How can a small protein grip a surface where positively charged side chains crowd around small hydrophobic patches? That is the problem posed by this site on a bacterial methylated-DNA--protein-cysteine methyltransferase, a DNA repair protein.

Target: MFFCYYDSPVGRLLVGGEQKLEFIHFPKGKSAILPAPDWINETQPFSDVLFQLDRYFSKTLIRFSLDYSLGGTPFQRRVWQTLAKVPYGTTVSYGELARQIGNPKAARAVGMANAKNPIPIIIPCHRVIGKDGSLTGFGGGLDVKQQLLALEGRDLSVV

Starting 92-residue minibinder: QLGEVLDAEEVADELEALAEEYERASKLDPAEREEYAKDLAEVLAALIGNPAAHRQLDAAGRDLRDHVLEVLRRDFPDAYREFLRLRRRYVQ

Predicted starting complex, target first:
Amino acid sequence: MFFCYYDSPVGRLLVGGEQKLEFIHFPKGKSAILPAPDWINETQPFSDVLFQLDRYFSKTLIRFSLDYSLGGTPFQRRVWQTLAKVPYGTTVSYGELARQIGNPKAARAVGMANAKNPIPIIIPCHRVIGKDGSLTGFGGGLDVKQQLLALEGRDLSVV
Amino acid sequence: QLGEVLDAEEVADELEALAEEYERASKLDPAEREEYAKDLAEVLAALIGNPAAHRQLDAAGRDLRDHVLEVLRRDFPDAYREFLRLRRRYVQ
Repeated sequence: MFFCYYDSPVGRLLVGGEQKLEFIHFPKGKSAILPAPDWINETQPFSDVLFQLDRYFSKTLIRFSLDYSLGGTPFQRRVWQTLAKVPYGTTVSYGELARQIGNPKAARAVGMANAKNPIPIIIPCHRVIGKDGSLTGFGGGLDVKQQLLALEGRDLSVV
Repeated sequence: QLGEVLDAEEVADELEALAEEYERASKLDPAEREEYAKDLAEVLAALIGNPAAHRQLDAAGRDLRDHVLEVLRRDFPDAYREFLRLRRRYVQ
């Protein structure tokens, strides 16, 4: 397992994977972890990831083009793969995402899969909001979600 | 941890969605289907683990709930045990 840290406007991200990018963890919140003692601290496997993150946070990149590996269940992968297509600067409701995966009544199941997103920012779980425009905490917390939406030009408003 | 309070119609819709996902799970290889079904058991526990959360279901909604639970018990026994374990968080 390789990993590196990336200092971002939303905190110090833990970036990792075996052969490809597999995860990003925020420094605080429910998803926060420490690297295992046998993990290898190397930046070079993630140089393209870090370059694109630099461009995203400088507002010069609106679409990631990265090779990554997703674990999880078939349902979770359906959600994450569809979520990856939600455009920069837009949001969708959990119900709309459920419709897009072909199970329109599965909003809560979709929301739980969204909360378990292994590669936030790149797979844009922050672009999913409640049906009333409310934000709910995932991975990195509400503050990070608000900052990512604001960076993309979205206000926190009731839809 | 979505923070949304679901009404009875929304709970019934989510139960129908879970029934569809358990049908998809039944078509997977045995190892994959059980893991898929366990993931969905977390969703089910969040929907109906608290009796107050589904108190407003009408007779059709209760029948659908009971159908989903019977599918779990009959066809996905490990997922059913996981649901029972997770449910305790809502009654304790």

Every binding verdict comes from a modelled interface, so structures and outcomes alike are computed, not measured. Each trial mutates the parent, the best binder so far. Mutated positions belong to the binder, and their contact partners to the target.

## Trial 1

Q: Binder Q1 grazes target T136 and G137, while E14 packs on A106, A107 and R108, hydrogen-bonding to the backbone of the last two. Does Q1N/E14Q improve predicted binding?

A: No, it stays roughly level, and the parent stands. N1 brushes target R108. Q14 packs on R108 and bonds to the K105 and R108 backbone, suggesting that position 14 needs no charge.

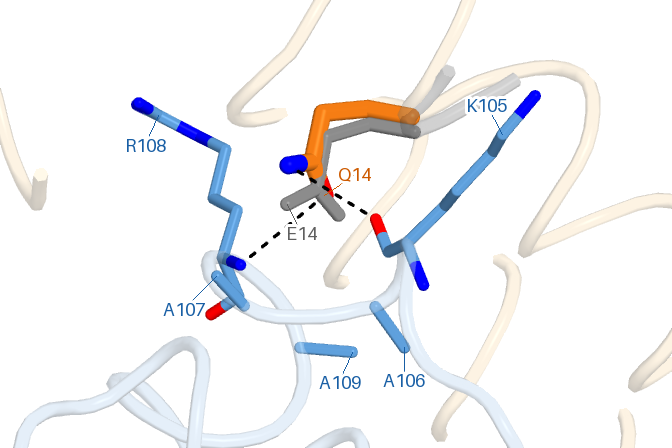
E14Q beside target K105 to A109, with the old side chain gray, the new one orange and the target blue. Throughout, dashed lines are the polar contacts of just the one model drawn; the discussion ignores those that don't recur across predictions.

## Trial 2

Q: Binder E4 brushes target R108, and R24 packs on R78 despite their like charges. Is E4K/R24K expected to enhance or reduce affinity?

A: Reduce it. The model cannot place this variant reliably. Added positive charge near target R108 may be responsible, though R24K could also contribute.

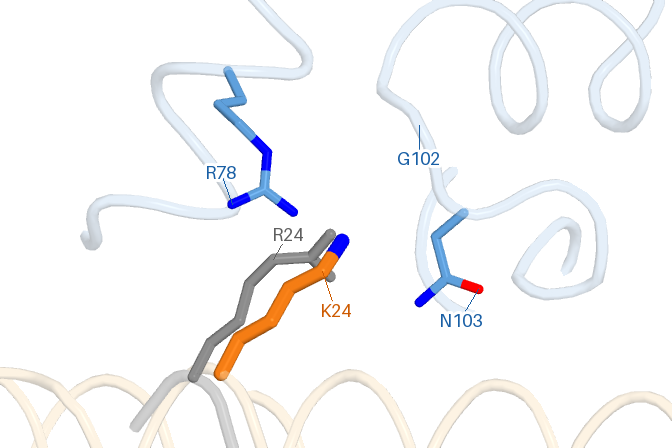
R24K with target R78, G102 and N103.

## Trial 3

Q: Binder A17 packs on target K105 and A106, and its backbone hydrogen-bonds to N103. G49 has no lasting contact. How does A17G/G49V fare?

A: It fares better in the prediction and becomes the parent. G17 keeps only the hydrogen bond, and V49 stays off the interface. Binder E20 gains packing on target N103 and V43 on R108, while E14 loses A106. Removing a methyl group may let the first helix settle differently, but neither mutation is tested alone.

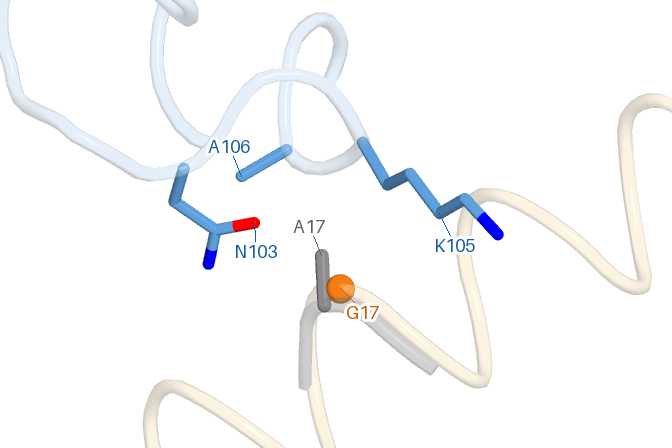
A17G with target N103, K105 and A106.

## Trial 4

Q: Binder E21 packs on target F75 and N103, hydrogen-bonds to N103 and forms a salt bridge with R78. E42 packs on M112 and pairs with K116. Imagine E21L/E42W: how would affinity compare?

A: Predicted affinity is much lower, with no dependable pose. Hydrophobic side chains cannot replace either salt bridge, which probably explains the drop.

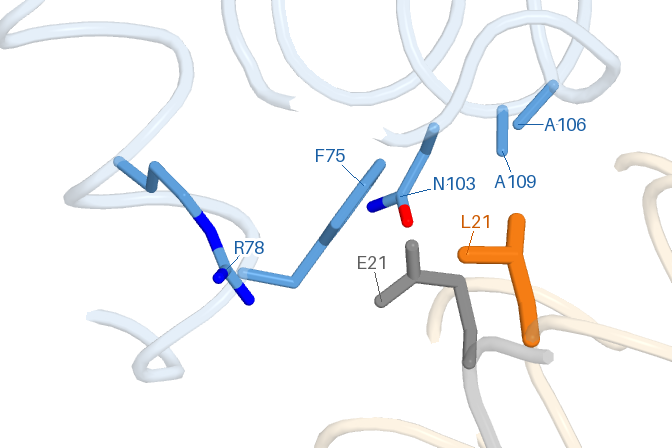
E21L among target F75, R78 and N103.

## Trial 5

Q: Binder E20 rests on target N103, and R89 has no stable contact. Does E20S/R89L strengthen modelled binding?

A: No, it weakens it. S20 only skims N103, and L89 stays off the interface. Serine may be too short, although an indirect effect of R89L is possible.

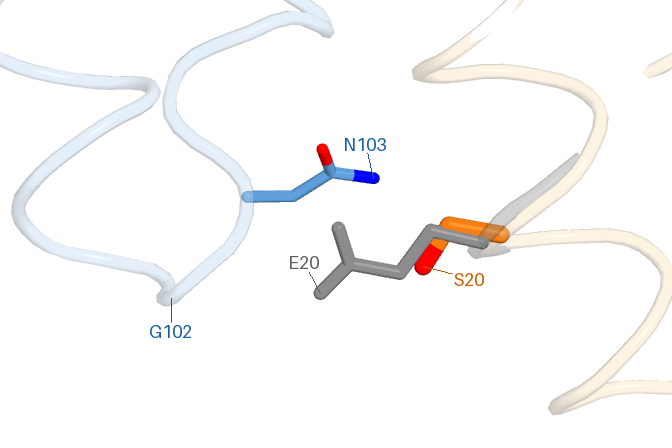
E20S beside target G102 and N103.

## Trial 6

Q: Binder Y36 packs on target P74 and F75 and hydrogen-bonds to R78. L40 also lies against F75. Is Y36F/L40Y expected to raise or lower affinity?

A: Lower it greatly, and no convincing complex emerges. Phenylalanine lacks tyrosine's hydrogen-bonding hydroxyl, and the larger Y40 may crowd target F75.

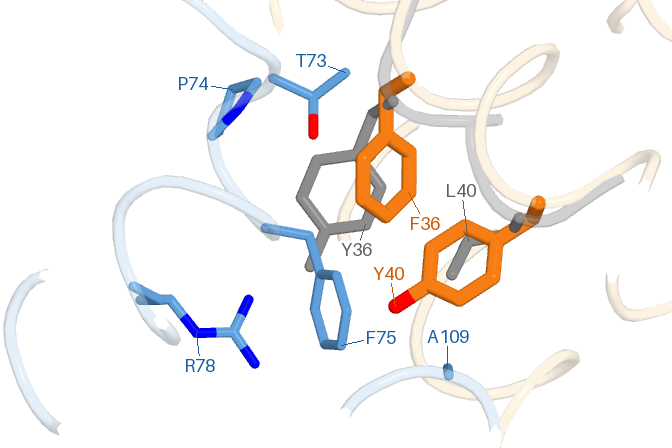
Y36F/L40Y near target P74, F75 and R78.

## Trial 7

Q: Binder E14 packs on target R108 and bonds to its backbone. D39 packs on and hydrogen-bonds to T73 and Q76. How does E14L/D39E fare?

A: It is predicted to fare far worse, with its placement uncertain. Leucine's side chain cannot hydrogen-bond, and an extra methylene at 39 may overshoot the target's polar partners.

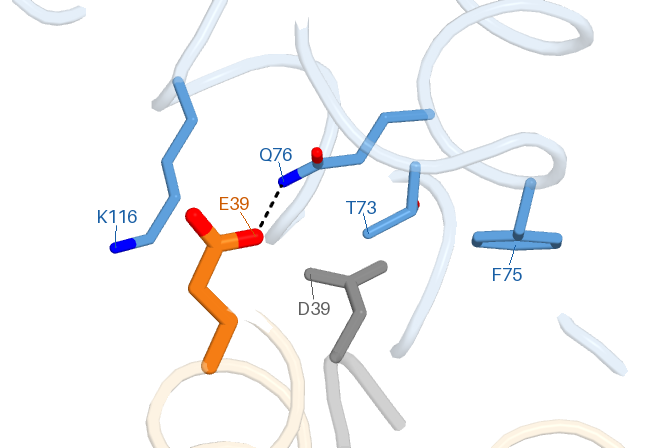
D39E with target T73, Q76 and K116.

## Trial 8

Q: Binder E14 still holds target R108, and the G17 backbone bonds to N103. Picture E14K/G17A: where would affinity stand?

A: Far below the parent's in the model, with no reliable pose. The starting design accommodated A17, so suspicion falls mainly on lysine, which target K105 and R108 could repel.

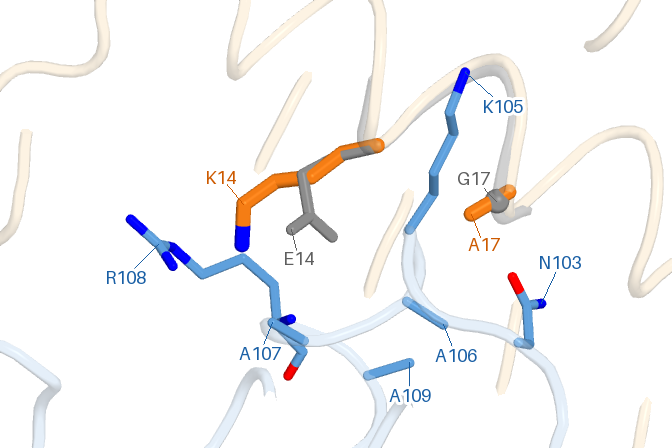
E14K/G17A laid onto the parent's pose, near target N103, K105 and R108.

## Trial 9

Q: Binder L6 packs on target R108, while Y36 covers P74 and F75 and bonds to R78. Does L6E/Y36E help the binder stick?

A: Yes, predicted binding improves greatly, making this the parent. E6 has no persistent contact. E36 keeps the packing and hydrogen-bonds to target T73 and the F75 backbone. Binder D39 trades its T73 hydrogen bond for a salt bridge with K116. The new bonds point to E36, but both acids may help beside this basic surface.

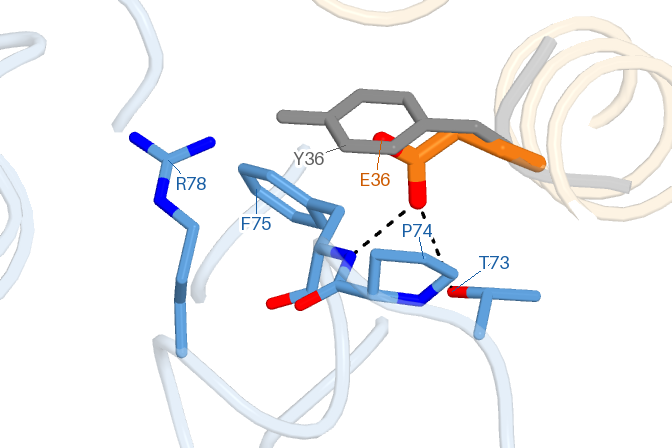
Y36E with target T73, P74, F75 and R78.

## Trial 10

Q: Binder R24 packs on target R78 and now bonds to the G102 backbone. E36 engages T73, P74 and F75. Is R24Q/E36I expected to enhance or reduce affinity?

A: Reduce it sharply, leaving no trustworthy pose. Isoleucine cannot make E36's hydrogen bonds, and glutamine may fall short of target G102.

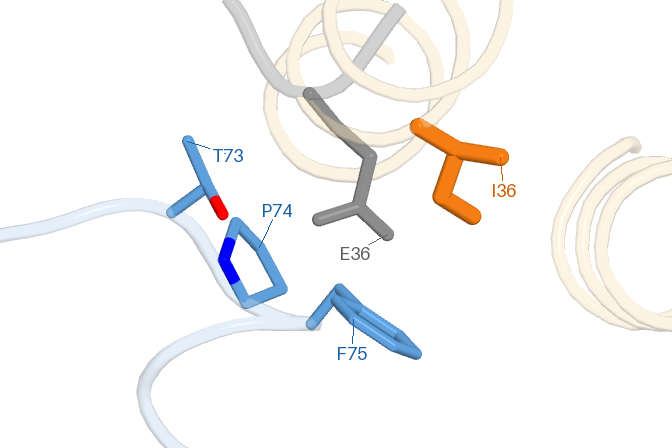
E36I laid onto the parent's pose, beside target T73, P74 and F75.

## Trial 11

Q: Binder E21 contacts target F75, R78 and N103. D39 packs on T73 and Q76, bonds to Q76 and pairs with K116. How does E21Q/D39E fare?

A: Far worse in the prediction, which finds no firm placement. Both changes look conservative, yet one removes the charge facing target R78 and the other lengthens a possibly snug acid.

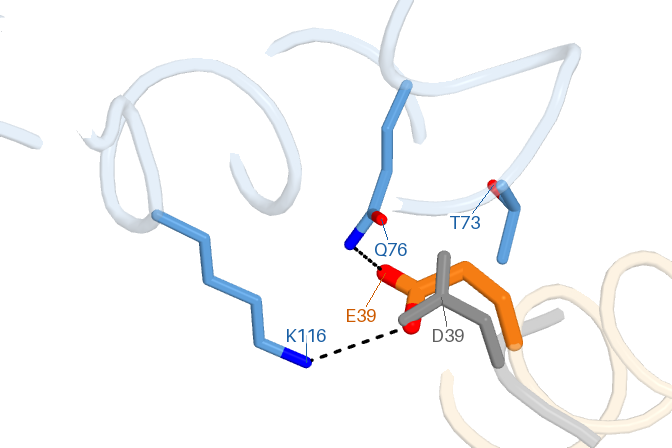
D39E beside target T73, Q76 and K116.

## Trial 12

Q: Binder E14 packs on target R108 and bonds to the A107 and R108 backbone. V43 sits against A109 and M112. Imagine E14K/V43W: how would affinity compare?

A: It is predicted to be much lower, and the pose is unresolved. Lysine again faces positive charge, and tryptophan may be too bulky for valine's space.

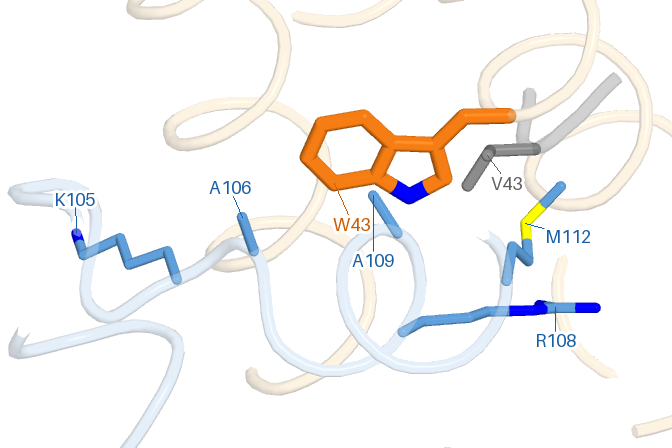
V43W near target R108, A109 and M112.

## Trial 13

Q: Binder E14 keeps those contacts with target A107 and R108, and E35 grazes T73. Does E14Y/E35P improve modelled binding?

A: Yes, and it becomes the parent. Y14 packs on target R108 without the backbone bonds, and P35 still only grazes T73. Binder E6 gains a salt bridge with R108, while E4 comes near the like-charged D132. An aromatic ring against arginine may make up for the lost bonds, though proline's share is unknown.

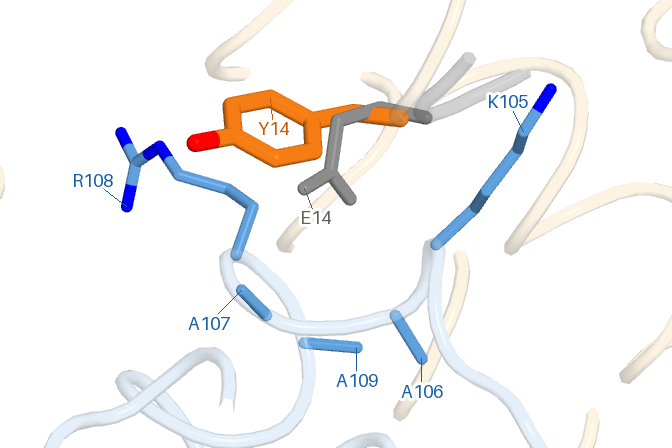
E14Y beside target K105 to A109.

## Trial 14

Q: Binder E4 lies near target D132, and D13 packs on and pairs with K105. Is E4T/D13Y expected to raise or lower affinity?

A: Neither, so the parent stays. T4 brushes target R108, and Y13 packs on K105 without a salt bridge. Binder L2 gains contact with M112, and G3 and V5 with R108, while E6 loses its salt bridge and D39 its packing on T73. Gains and losses plausibly cancel.

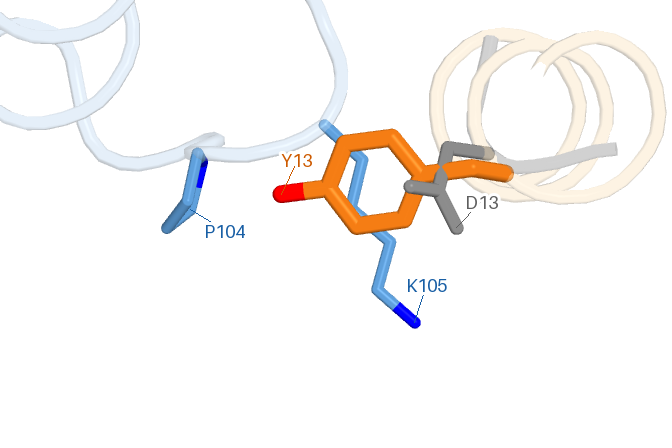
D13Y with target P104 and K105.

## Trial 15

Q: Binder E32 packs on target P74 and forms a salt bridge with R77. L40 rests on F75. How does E32Q/L40I fare?

A: It is predicted to fare much worse, with no credible pose. Glutamine gives up the charge pair, and isoleucine's earlier branch may fit target F75 poorly.

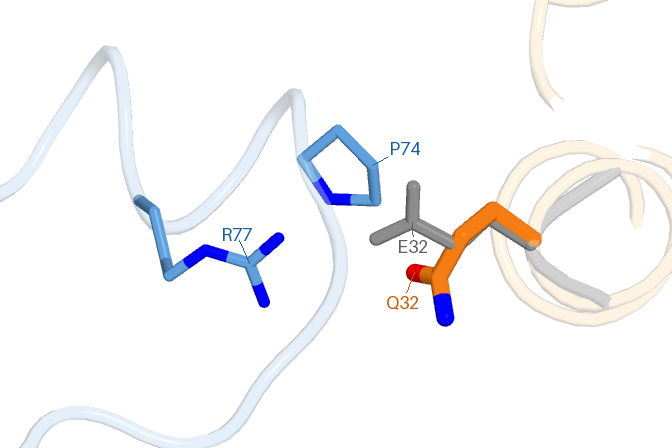
E32Q with target P74 and R77.

## Trial 16

Q: Binder E16 packs on and pairs with target K105, as E32 pairs with R77. Picture E16Y/E32R: where would affinity stand?

A: Far lower in the model, and the binder's placement is unclear. Both salt bridges become impossible, and R32 probably repels target R77.

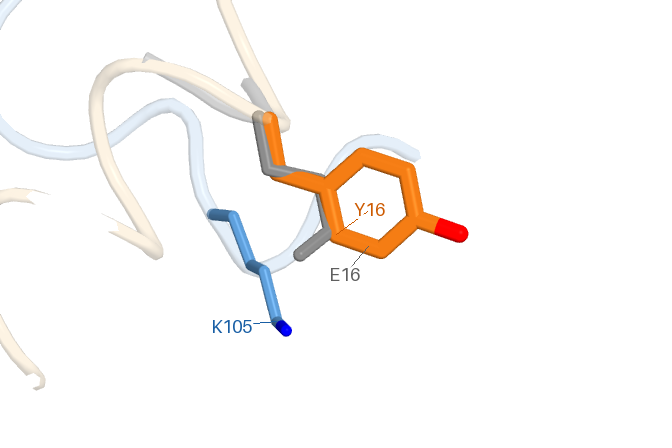
E16Y laid onto the parent's pose, beside target K105.

## Trial 17

Q: Binder E6 forms a salt bridge with target R108, and E21 with R78. Does E6R/E21K tighten predicted binding?

A: No, it makes it far worse, without a dependable complex. Two attractions to target arginines likely turn into repulsions.

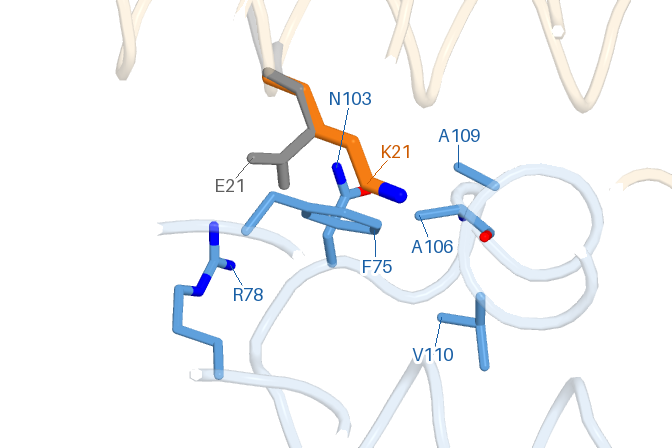
E21K laid onto the parent's pose, near target F75, R78 and N103.

## Trial 18

Q: Binder E16 pairs with target K105, and L40 packs on F75. Is E16D/L40A expected to enhance or reduce affinity?

A: Reduce it greatly, with no reliable pose. Aspartate keeps the charge but may not reach target K105, and alanine probably leaves a gap against F75.

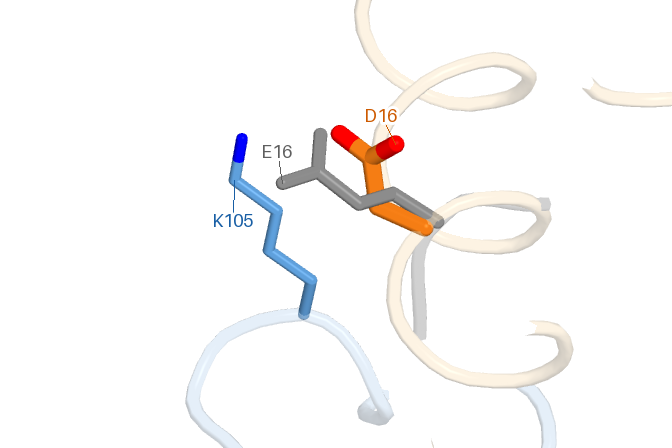
E16D laid onto the parent's pose, beside target K105.

## What the target wants

The best design comes from trial 13 and carries L6E/E14Y/A17G/E35P/Y36E/G49V. Its interface is modelled with confidence, and its predicted binding is far better than the start's.

Final binder: QLGEVEDAEEVADYLEGLAEEYERASKLDPAEREPEAKDLAEVLAALIVNPAAHRQLDAAGRDLRDHVLEVLRRDFPDAYREFLRLRRRYVQ

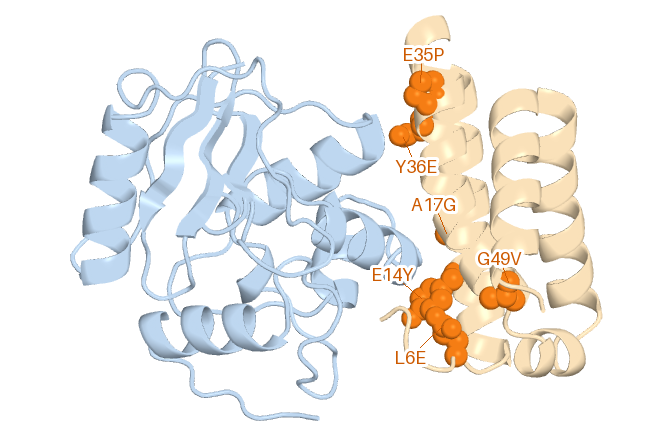
The final complex, target pale blue and binder pale orange, with side chains changed from the start as orange spheres.

Because mutations came in pairs, lessons about single positions are inferences. The predictions favor two helices presenting acids to the target's basic residues: binder E16 to K105, E21 to R78, E32 to R77, and D39 and E42 to K116, with loop residue E6 to R108. Binder D13 also pairs with K105 but appears more replaceable.

They also favor a hydrogen-bonding glutamate at binder position 36, facing target T73 and F75, and modest hydrophobic side chains nearby: L40 on target F75 and V43 on A109 and M112. On the first helix, the preferred set is Y14 against target R108, G17 and E20 by N103, and R24 reaching the G102 backbone.

The predictions disfavor new positive charges facing the basic residues, loss of the acid at binder 21 or 32, and extra bulk at 40 or 43. Even conservative swaps such as D39E, E16D and L40I appear only in much poorer variants, suggesting that length and shape matter alongside charge.